Edits to an antibody Fv modelled against a YozE SAM-like domain

The target is the YozE SAM-like domain-containing protein from Bacillaceae, a small, mostly helical protein. The binder is an antibody Fv made of two chains, VH and VL. Every structure, contact and ranking described here is the output of computation, and no experiment has tested any of it. Each round makes one or two edits to the running best, the design that ranks highest so far, and compares the result with it. Residues are numbered sequentially along each chain as shown, not by an antibody numbering scheme.

Target sequence: MHKTQIEAIFMENGLSSLYQTYEYPLYLHGLLDDNEFTEQLELFLSSYDFQDEPLPFDAFLYHYRIFNHMLKQRERSEFLPYKTQ

Starting design: VH: DVQLQESGPSLVKPSQTLSLTCSVTGDSVSRRRWSWIRKFPGNRLEYMGYVLASLNTYYNPSLKSRISITRDTSKNQYYLDLNSVTTEDTATYYCANISLRYWGQGTLVTVSA VL: DIVLTQSPATLSVTPGNSVSLSCRASQSIYDFVHWYQQKSHESPRLLIKYASYRLSGIPSRFRGRGRGTRFRLSINSVETEDFGMYFCQQNLFLPWTFGGGTKLEIK

Predicted structure:
């Protein structure tokens, strides 16, 4: 189910060929079925022009983990005060 | 490659709605995510908002809910509507994809009585 | 909102010399900074994403660096086509914001 959800997000955003290069690394990191990993994925993919200027997987994962973590903490406020952002 | 072009009025009166169209060629408007940006006199840029492929939107709170961004897949266009304009809305308006890689040429809109 | 402060506002340079442009964020945005060039009567052109990642087709004389709150764009051996406005932009926190710009002009 989660790998289908991740694949669907990439496909619906026109990134099927990029997903083919990311699928195996995502599997190795145990991320294909991670609900929390997908939460901010569409917004992150939209903040970047992956079709024409793809990132290597390690750069994608590094930036997305920061993006996802910081947005979740800002929205929840129970982890970090907004003023420290 | 992807190309964008703004169209709409160059002069709008205060209190009216500013409506702009972005025409997209080289890809389907439904497959990408889209932005509006404006540049005020004095070179200050403001990110106005976006629409996602899912139709979810974001609007800059500075626009106080006066903004709407919509799209029309059949015409391959997306739109900006800005309600209740004042002279402070005078700017050059740009459409762009959401990563701000592809930009339209920009259209100057003057708000004047 | 994240404020990006660019300095200097204007930078005069003789072609062939090198320059460095500054962008400072009001709080940490990691490396979520992107650099644009805008010449008169043209749309912005994306040069560098994520502080240091140069786009395809951008000359290697453009280099970006920085992390946290301090970022720089360097242009080695400025060419006549490089004159214009330069903006930094952040996309970590909404609303996404731009710096006030640096005008690069011929000395």
């Amino acid at each position: 189910m989660h790998k289908t959800q991740i694949e669907a997000i990439f496909m619906e955003n026109g990134l099927s060929s990029l997903y083919q290069t990311y699928e195996y690394p995502l599997y190795l990191h145990g991320l294909l079925d991670d609900n929390e990993f997908t939460e901010q994925l569409e917004l992150f993919l939209s903040s970047y022009d992956f079709q024409d200027e793809p990132l290597p997987f390690d750069a994608f994962l590094y930036h997305y983990r920061i993006f996802n973590h910081m947005l979740k903490q800002r929205e929840r406020s129970e982890f970090l005060p907004y003023k420290t952002q | 490659d992807v190309q964008l072009q703004e169209s709409g009025p160059s002069l709008v009166k205060p209190s009216q709605t500013l409506s702009l169209t972005c025409s997209v060629t080289g890809d389907s408007v439904s497959r990408r995510r889209w932005s509006w940006i404006r540049k005020f006199p004095g070179n200050r840029l403001e990110y106005m908002g976006y629409v996602l492929a899912s139709l979810n939107t974001y609007y800059n709170p500075s626009l106080k809910s006066r903004i709407s961004i919509t799209r029309d897949t059949s015409k391959n266009q997306y739109y900006l509507d800005l309600n209740s304009v004042t002279t402070e809305d005078t700017a050059t308006y740009y459409c762009a994809n959401i990563s701000l890689r592809y930009w339209g040429q920009g259209t100057l809109v003057t708000v004047s009585a | 909102d994240i404020v990006l402060t660019q300095s200097p506002a204007t930078l005069s340079v003789t072609p062939g010399n090198s320059v460095s442009l500054s962008c400072r964020a009001s709080q940490s945005i990691y490396d979520f900074v992107h650099w644009y060039q805008q010449k008169s009567h043209e749309s912005p052109r994306l040069l560098i994403k994520y502080a240091s990642y140069r786009l395809s087709g951008i000359p290697s004389r453009f280099r970006g660096r920085g992390r946290g709150t301090r970022f720089r764009l360097s242009i080695n051996s400025v060419e006549t086509e490089d004159f214009g406005m330069y903006f930094c932009q952040q996309n970590l926190f909404l609303p996404w914001t731009f710096g006030g710009g640096t005008k690069l002009e011929i000395k």

In the starting model, the two chains share a surface that changes character from one side to the other. VL faces a largely hydrophobic helix, where Y30 and F32 in CDR-L1 and L92 and F93 in CDR-L3 lie against target residues I66, F67 and M70. D31, between the two aromatics, hydrogen-bonds to target H63. The loop around target D49, D52 and E53 is acidic, and it meets basic side chains: VH R32 and R101 form salt bridges there. VH R33 reaches target N13 and S46, while VH I98 in CDR-H3 rests on S46. In CDR-L2, VL L55 and S56 both sit at target E53.

The first round makes the edit S56G in VL, in CDR-L2. Predicted affinity decreases, and the running best is unchanged. Before the edit, S56 holds target E53 twice, once through its side chain and once through its own backbone. Glycine has no side chain to make the first of these bonds. The model, however, no longer places the residue with confidence, so there are no new contacts to compare, and the missing hydroxyl alone does not explain that wider uncertainty.

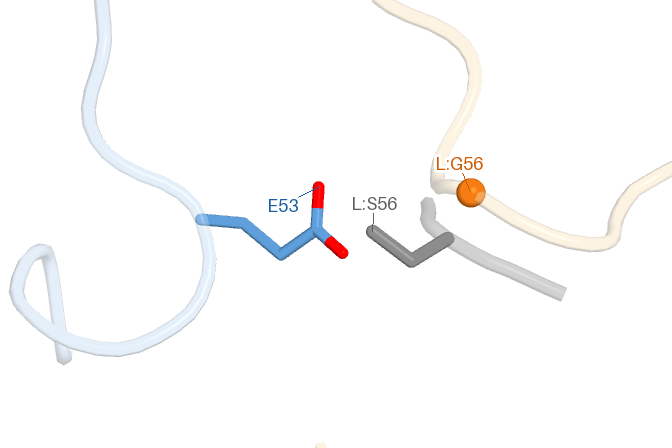
Close-up of VL S56G with target residue E53 in blue, the old side chain in gray and the new one in orange. These views use one predicted model apiece and draw its polar contacts as dashes; some don't hold up in repeat predictions, and the text doesn't count them.

The next round joins two CDR-H3 and CDR-L3 edits, VH I98G + VL F93L. The modelled interface improves, and this design becomes the running best. I98 had lain against target S46; G98 makes only light contact with S46, S47 and D49. F93 had touched M70 and R74, and L93 keeps M70. The whole pose shifts: VH R31 now lies against E12, and the R32 side chain bonds to the backbone of N13, while VH S99 leaves Y48, VH R101 leaves E53 and VL F32 leaves F67. Removing a greasy side chain from polar S46 may help, but the two edits are not separated here.

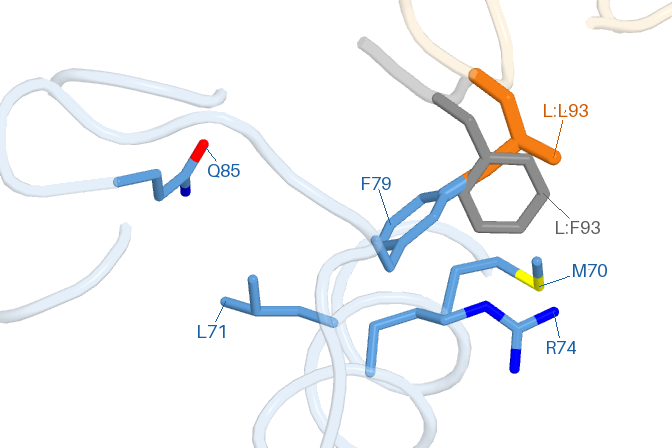
Close-up of VL F93L, with target residues M70, L71, R74, F79 and Q85 drawn.

VH Y102N + VL L93F follows, the second edit restoring the phenylalanine of the starting design. It comes out behind in the prediction, and the running best stands. Y102, near the end of CDR-H3, had only a light contact with target D52, and N102 has no lasting one. F93 still meets M70, as L93 did. Elsewhere, VH R32 gains contact with Q51 and VL K49 with E53, but R32 gives up its salt bridge with D49. Losing that pairing of opposite charges probably contributes to the drop, though the contacts cannot divide the blame between the edits.

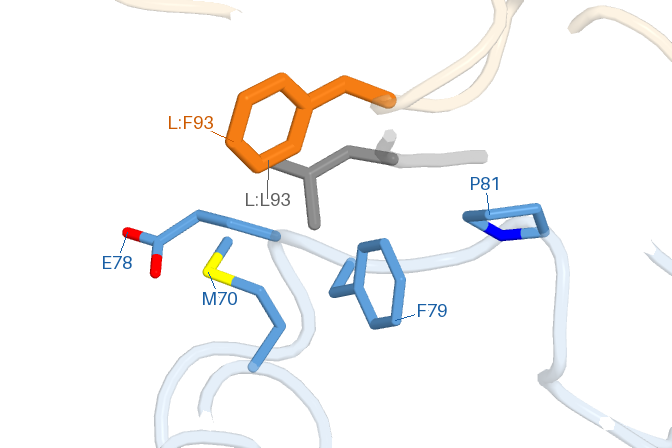
Close-up of VL L93F, with target residues M70, E78, F79 and P81 drawn.

In the following round, VH G98S puts a small polar side chain back into CDR-H3. Predicted affinity falls, so G98 is kept. On paper the serine does well: it hydrogen-bonds to target D49 and lies against it, where glycine had only grazed S46, S47 and D49. The pose shifts, with VH N97 bonding to D52 and the R33 side chain to the backbone of S46. VH D1 also moves away from D52, easing a repulsion between like charges. Against this, R31 loses E12 and R32 loses its bond to the backbone of N13. The contacts gained look at least as good as those lost, so they do not explain the result.

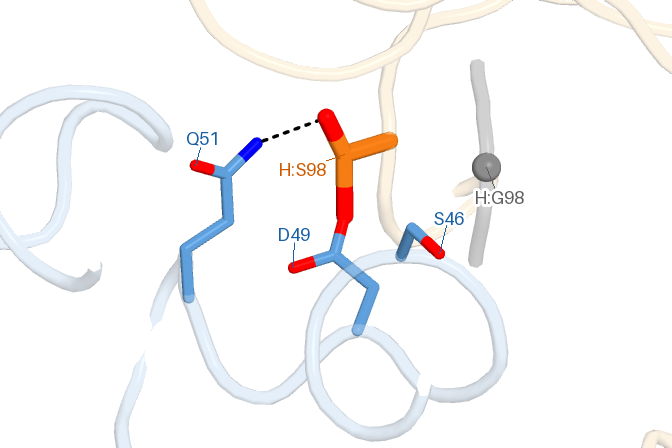
Close-up of VH G98S, with target residues S46, D49 and Q51 drawn.

VL D31E, in CDR-L1, is a conservative edit that keeps the negative charge and lengthens the side chain by one carbon. It is computed to be strongly unfavorable, and the running best is retained. D31 hydrogen-bonds to target H63 and rests against it. With E31 the model finds no placement it can trust, so no replacement contact can be read. As the charge is the same, the extra length is the likelier problem: the acid may no longer fit beside H63.

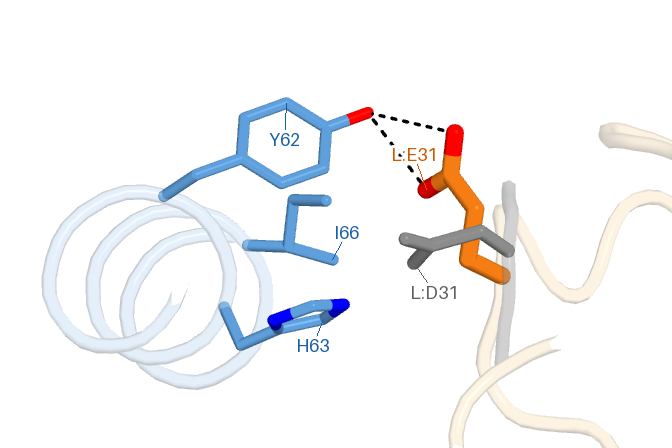
Close-up of VL D31E, with target residues Y62, H63 and I66 drawn.

Next comes VH R32W + VL L92D, one edit in CDR-H1 and one in CDR-L3. Together they make the modelled interface deteriorate severely, and neither is carried forward. R32 had been busy, its side chain bonding to the backbone of N13 and to Q51 and forming a salt bridge with D49. L92 touched I66 and M70 only lightly. Neither new residue is placed confidently. Aspartate would put a negative charge beside two hydrophobic target residues, which probably does not help, but how much of the loss belongs to each edit remains open.

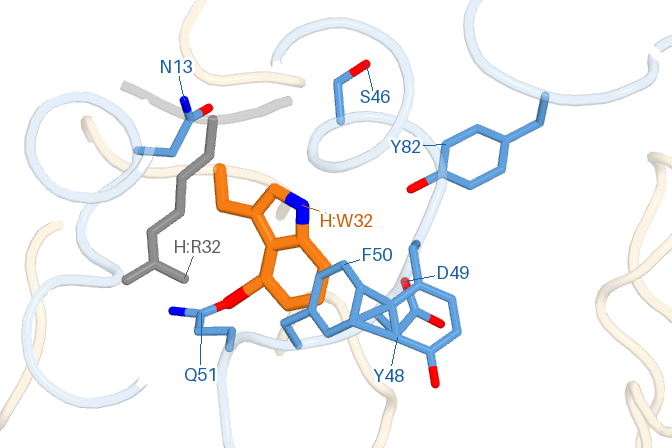
Close-up of VH R32W, with target residues N13, S46, Y48, D49, F50, Q51 and Y82 drawn.

VL L55A trims a side chain in CDR-L2. The edit comes out ahead in the prediction, and as the only change it earns the credit; A55 enters the running best. L55 had lain against target E53, a poor match of hydrophobic and charged groups, whereas A55 only brushes D52. Around it, VL K49 forms a salt bridge with D52, the S56 backbone bonds to D52, and VH Y102 reaches Q51. VH D1 no longer sits near D52, though R31 loses E12 and R32 its contact with N13. The new pairing of lysine with aspartate is a plausible source of the gain.

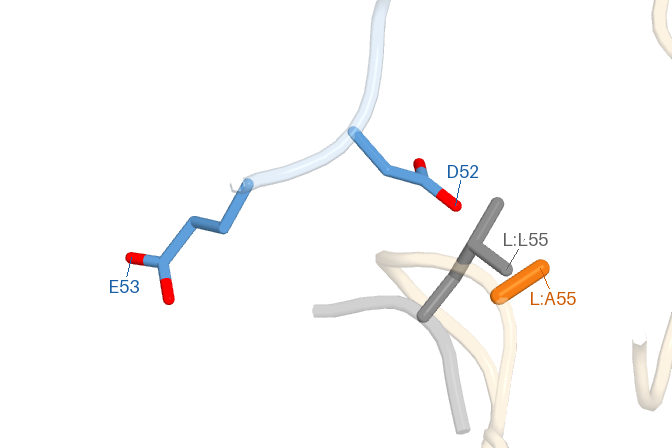
Close-up of VL L55A, with target residues D52 and E53 drawn.

With that design as the reference, VH G98P + VL L93F returns to two positions seen before. Predicted affinity decreases, and both edits are dropped. P98 makes fuller contact with target S46 and S47 than G98 did, and F93 touches the same M70 and R74 as L93. VH R33 even gains a hydrogen bond to S47, and VL D31 comes to rest against H63. No contact is recorded as lost, so the contact pattern gives no reason for the decline.

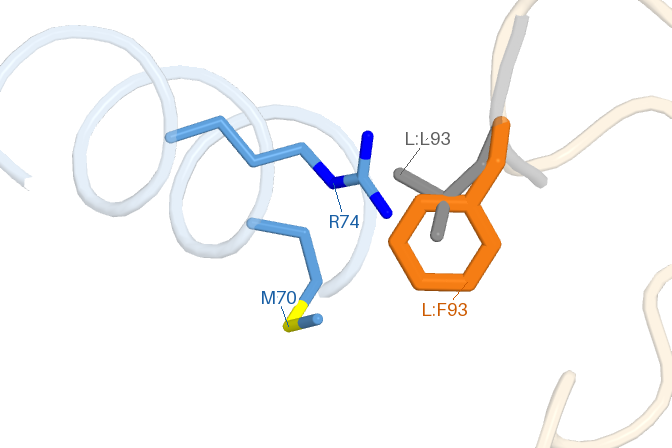
Close-up of VL L93F, with target residues M70 and R74 drawn.

VH R31F + VL Y50N changes CDR-H1 and CDR-L2 at once. The pair is computed to be unfavorable, leaving the running best as it was. R31 had rested on target N13; F31 moves to E12. VL Y50 had covered L55 and H63, and N50 just grazes H63. The pose shifts, bringing VH Y50 onto L43, VH L52 onto E42 and the R33 side chain into a bond with S47, while VL Y53 leaves L55. Phenylalanine has no positive charge to offer acidic E12, which may be part of the cost, but the two edits are not tested apart.

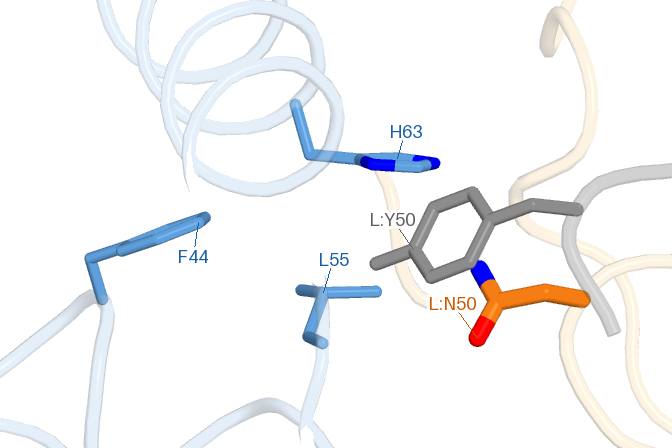
Close-up of VL Y50N, with target residues F44, L55 and H63 drawn.

The next round edits neighbours in CDR-H1, VH R32L + R33G, and removes two positive charges. Predicted affinity rises, and the pair becomes part of the running best. The R32 side chain had bonded to the backbone of N13. L32 bonds to N13 through its own backbone instead, and its side chain lies against N13 and S46. R33 had bonded to S46 and to the backbone of L43, whereas G33 only skims S46. The pose shifts again: R31 now bonds to the backbone of N13, VH Y50 meets L43 and VH L52 meets E42, while VL Y50 and Y53 let go of L55. Less bulk in the loop may let its neighbours settle closer, though the pair must share the credit.

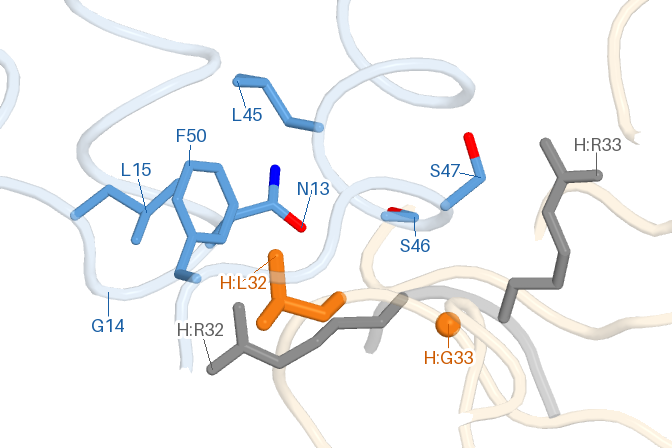
Close-up of VH R32L + R33G, with target residues N13, G14, L15, L45, S46, S47 and F50 drawn.

VH A53Y + VL S56A then alters the second loop of each chain. The modelled interface deteriorates, and the running best holds. A53 lightly touches target E12, N13 and E42; Y53 lies more fully against E12. S56 bonds to D52 through both side chain and backbone, and A56 keeps only the backbone bond, with some contact to D52. VH R31 loses its bond to the backbone of N13, and VL L93 loses L71. The bulk of tyrosine may disturb R31 nearby, but the effect of the alanine is not isolated.

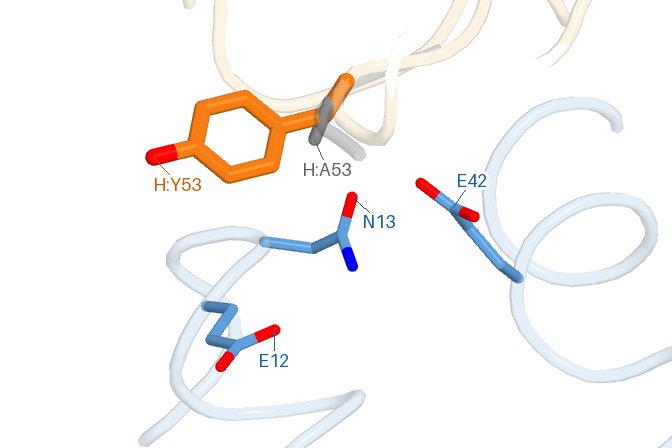
Close-up of VH A53Y, with target residues E12, N13 and E42 drawn.

Y102N in VH comes back, this time alone. Predicted affinity is essentially unchanged, and the tyrosine stays. In the current pose Y102 hydrogen-bonds to target Q51, and N102 does the same. A polar side chain that can bond to Q51 seems to be enough here, with no clear benefit from the aromatic ring.

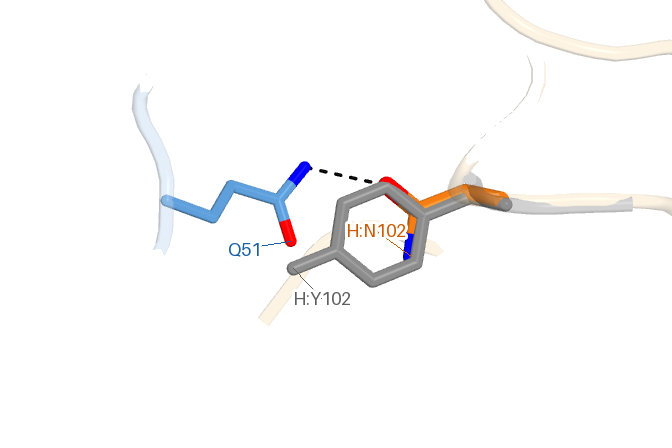
Close-up of VH Y102N, with target residue Q51 drawn.

VL Y50S + W96F shrinks two aromatic positions on the light chain. The prediction shows no real difference, so neither edit is adopted. Y50 had covered Y48 and H63; S50 hydrogen-bonds to Y48 instead. W96 had touched L43 and S47, and F96 keeps only S47. VL D1 gains a salt bridge with R74, VH L32 touches L15 and the G33 backbone bonds to S46. In exchange, VH S99 loses Y48, VH R101 loses its close contact with D49 and the VL S56 side chain loses its bond to D52. These gains and losses plausibly offset one another.

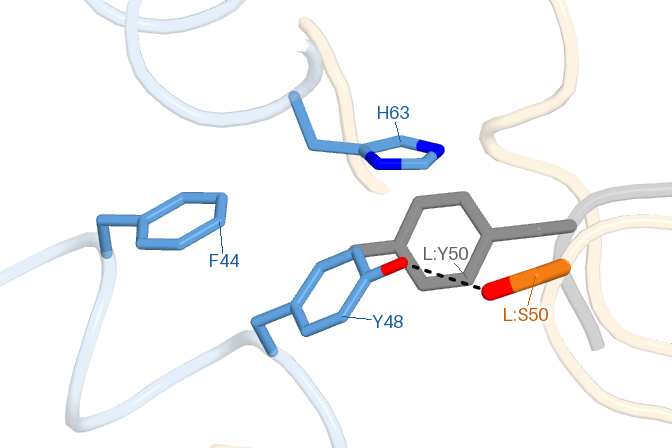
Close-up of VL Y50S, with target residues F44, Y48 and H63 drawn.

VL Y30F removes a single hydroxyl from CDR-L1. Predicted affinity stays level, and the running best keeps Y30. Both the tyrosine and the phenylalanine lie against target I66 and M70. The aromatic ring therefore appears to do the work at this hydrophobic spot, and the hydroxyl seems dispensable.

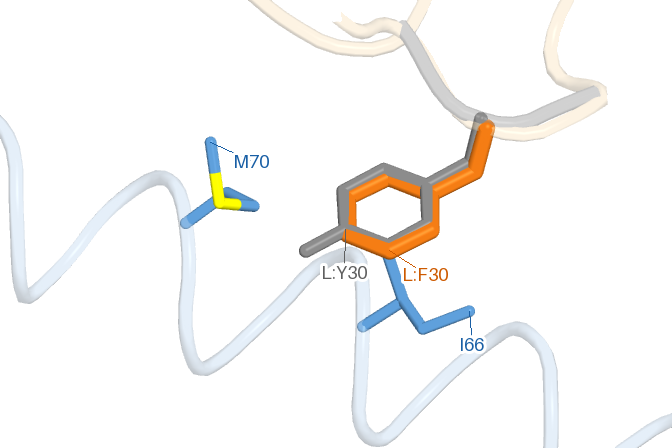
Close-up of VL Y30F, with target residues I66 and M70 drawn.

VL S56G, the edit of the first round, is repeated on the present design. It now ranks about level with its parent, and S56 remains. The serine bonds to target D52 through its side chain and its backbone, and glycine keeps the backbone bond. That surviving bond may be what matters most here. Between the two tests the surroundings have changed, including the neighbouring L55A, so the same edit need not carry the same cost.

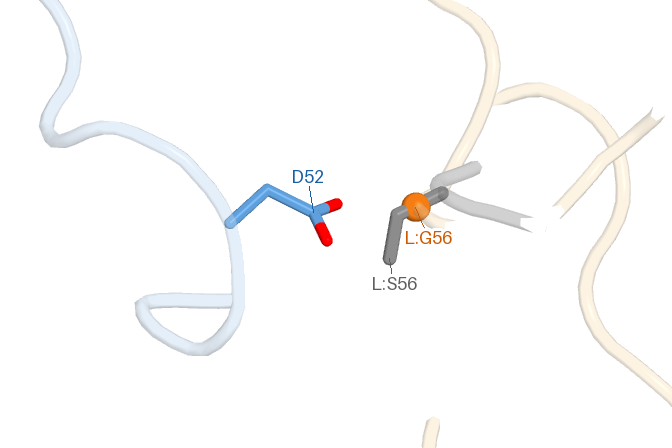
Close-up of VL S56G, with target residue D52 drawn.

VH S99N + VL L93F pairs a CDR-H3 edit with another return to phenylalanine. It comes out behind in the prediction, and the running best is kept. N99 preserves everything S99 did, namely the backbone-to-backbone bond with S46 and contacts with S47, Y48 and D49, and its side chain adds a bond to the backbone of Y48. F93 keeps M70 and R74 but loses L71. There are small gains at VH L32, VH G33 and VL S56, yet the backbone of VL L94 loses its bond to R74. That lost bond may contribute, although the contacts do not settle which edit is at fault.

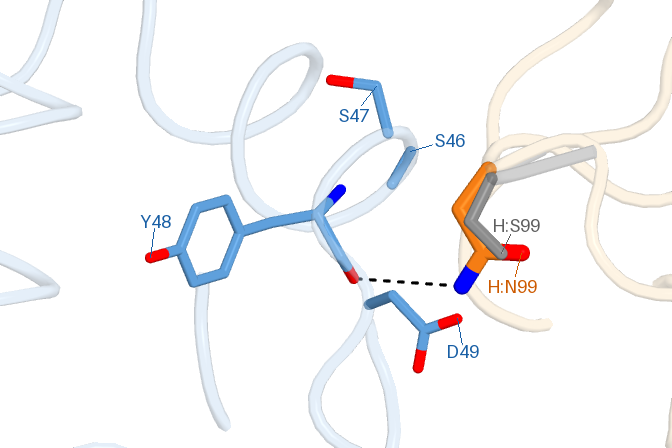
Close-up of VH S99N, with target residues S46, S47, Y48 and D49 drawn.

VL Y50V + L92W puts a smaller side chain in CDR-L2 and a larger one in CDR-L3. Predicted affinity falls steeply, and both edits are left behind. V50 keeps Y48 but loses H63. W92 holds M70 and trades F67 for I66. The N91 side chain gains a bond to the backbone of S47, while Y30 loses M70 and L93 loses L71. The bulk of tryptophan may push its neighbours aside, but the contacts lost look too modest to explain so large a drop.

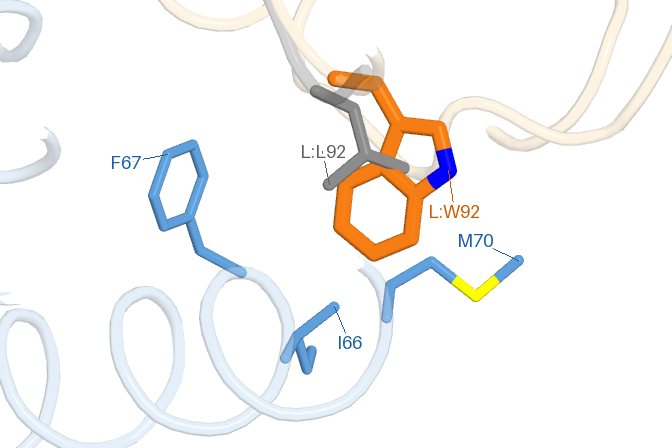
Close-up of VL L92W, with target residues I66, F67 and M70 drawn.

VL L93G strips the side chain from the CDR-L3 position that has been edited most often. The outcome is about even, and L93 stays in the running best. Leucine touches M70, L71 and R74, whereas glycine makes no steady contact with the target. L92 gains I66 and Y30 loses M70. The leucine's contacts probably add little to the computed result, even though they look favorable.

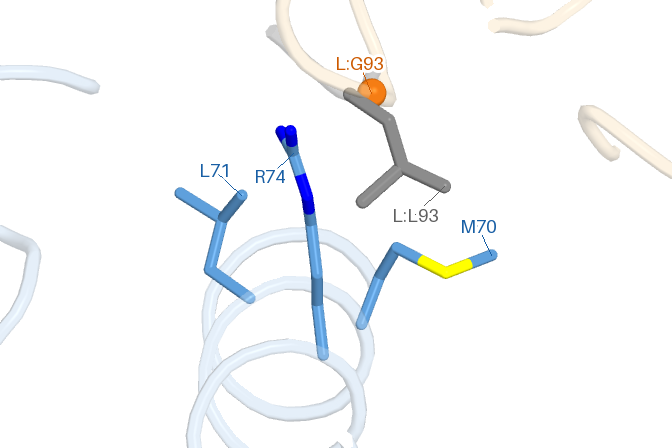
Close-up of VL L93G, with target residues M70, L71 and R74 drawn.

The best design overall is the one reached with VH R32L + R33G. It differs from the start by VH R32L, R33G and I98G and by VL L55A and F93L. It is predicted to be far better than the starting design, and its modelled interface is confident.

Best design: VH: DVQLQESGPSLVKPSQTLSLTCSVTGDSVSRLGWSWIRKFPGNRLEYMGYVLASLNTYYNPSLKSRISITRDTSKNQYYLDLNSVTTEDTATYYCANGSLRYWGQGTLVTVSA VL: DIVLTQSPATLSVTPGNSVSLSCRASQSIYDFVHWYQQKSHESPRLLIKYASYRASGIPSRFRGRGRGTRFRLSINSVETEDFGMYFCQQNLLLPWTFGGGTKLEIK

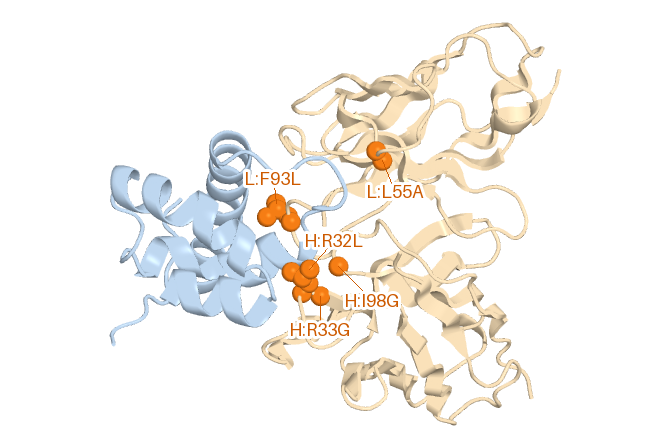
The whole final complex, with the target in pale blue, the binder in pale orange and the side chains that differ from the start as orange spheres.

Taken together, the predictions favor a binder that treats this target as two surfaces. Against the hydrophobic helix of I66, F67 and M70, they favor an aromatic ring at VL 30, with or without its hydroxyl, and F32 beside it. Leucine is the best residue seen at VL 92, since aspartate and tryptophan both appeared in steep declines, each time with a second edit. VL 93 needs no large side chain: glycine matches leucine, and every return to phenylalanine came with a worse result, though never alone. Between these residues, D31 is the position to protect, because even glutamate is heavily penalized there.

Against the acidic loop of D49 and D52, the predictions favor positive charge, supplied in the best model by VH R101 and VL K49. Nearby, a small residue at VL 55 is better than leucine. The backbone bond from VL 56 to D52 is worth keeping, while its side chain matters less in the final setting. VH 102 needs only a polar group for Q51. Around N13 and S46, a lean CDR-H1 with L32 and G33 is favored as a pair, alongside R31. Glycine is the safest choice at VH 98, where serine alone does worse despite a new hydrogen bond. That is the broader caution: an added contact is not a reliable sign of a better predicted binder.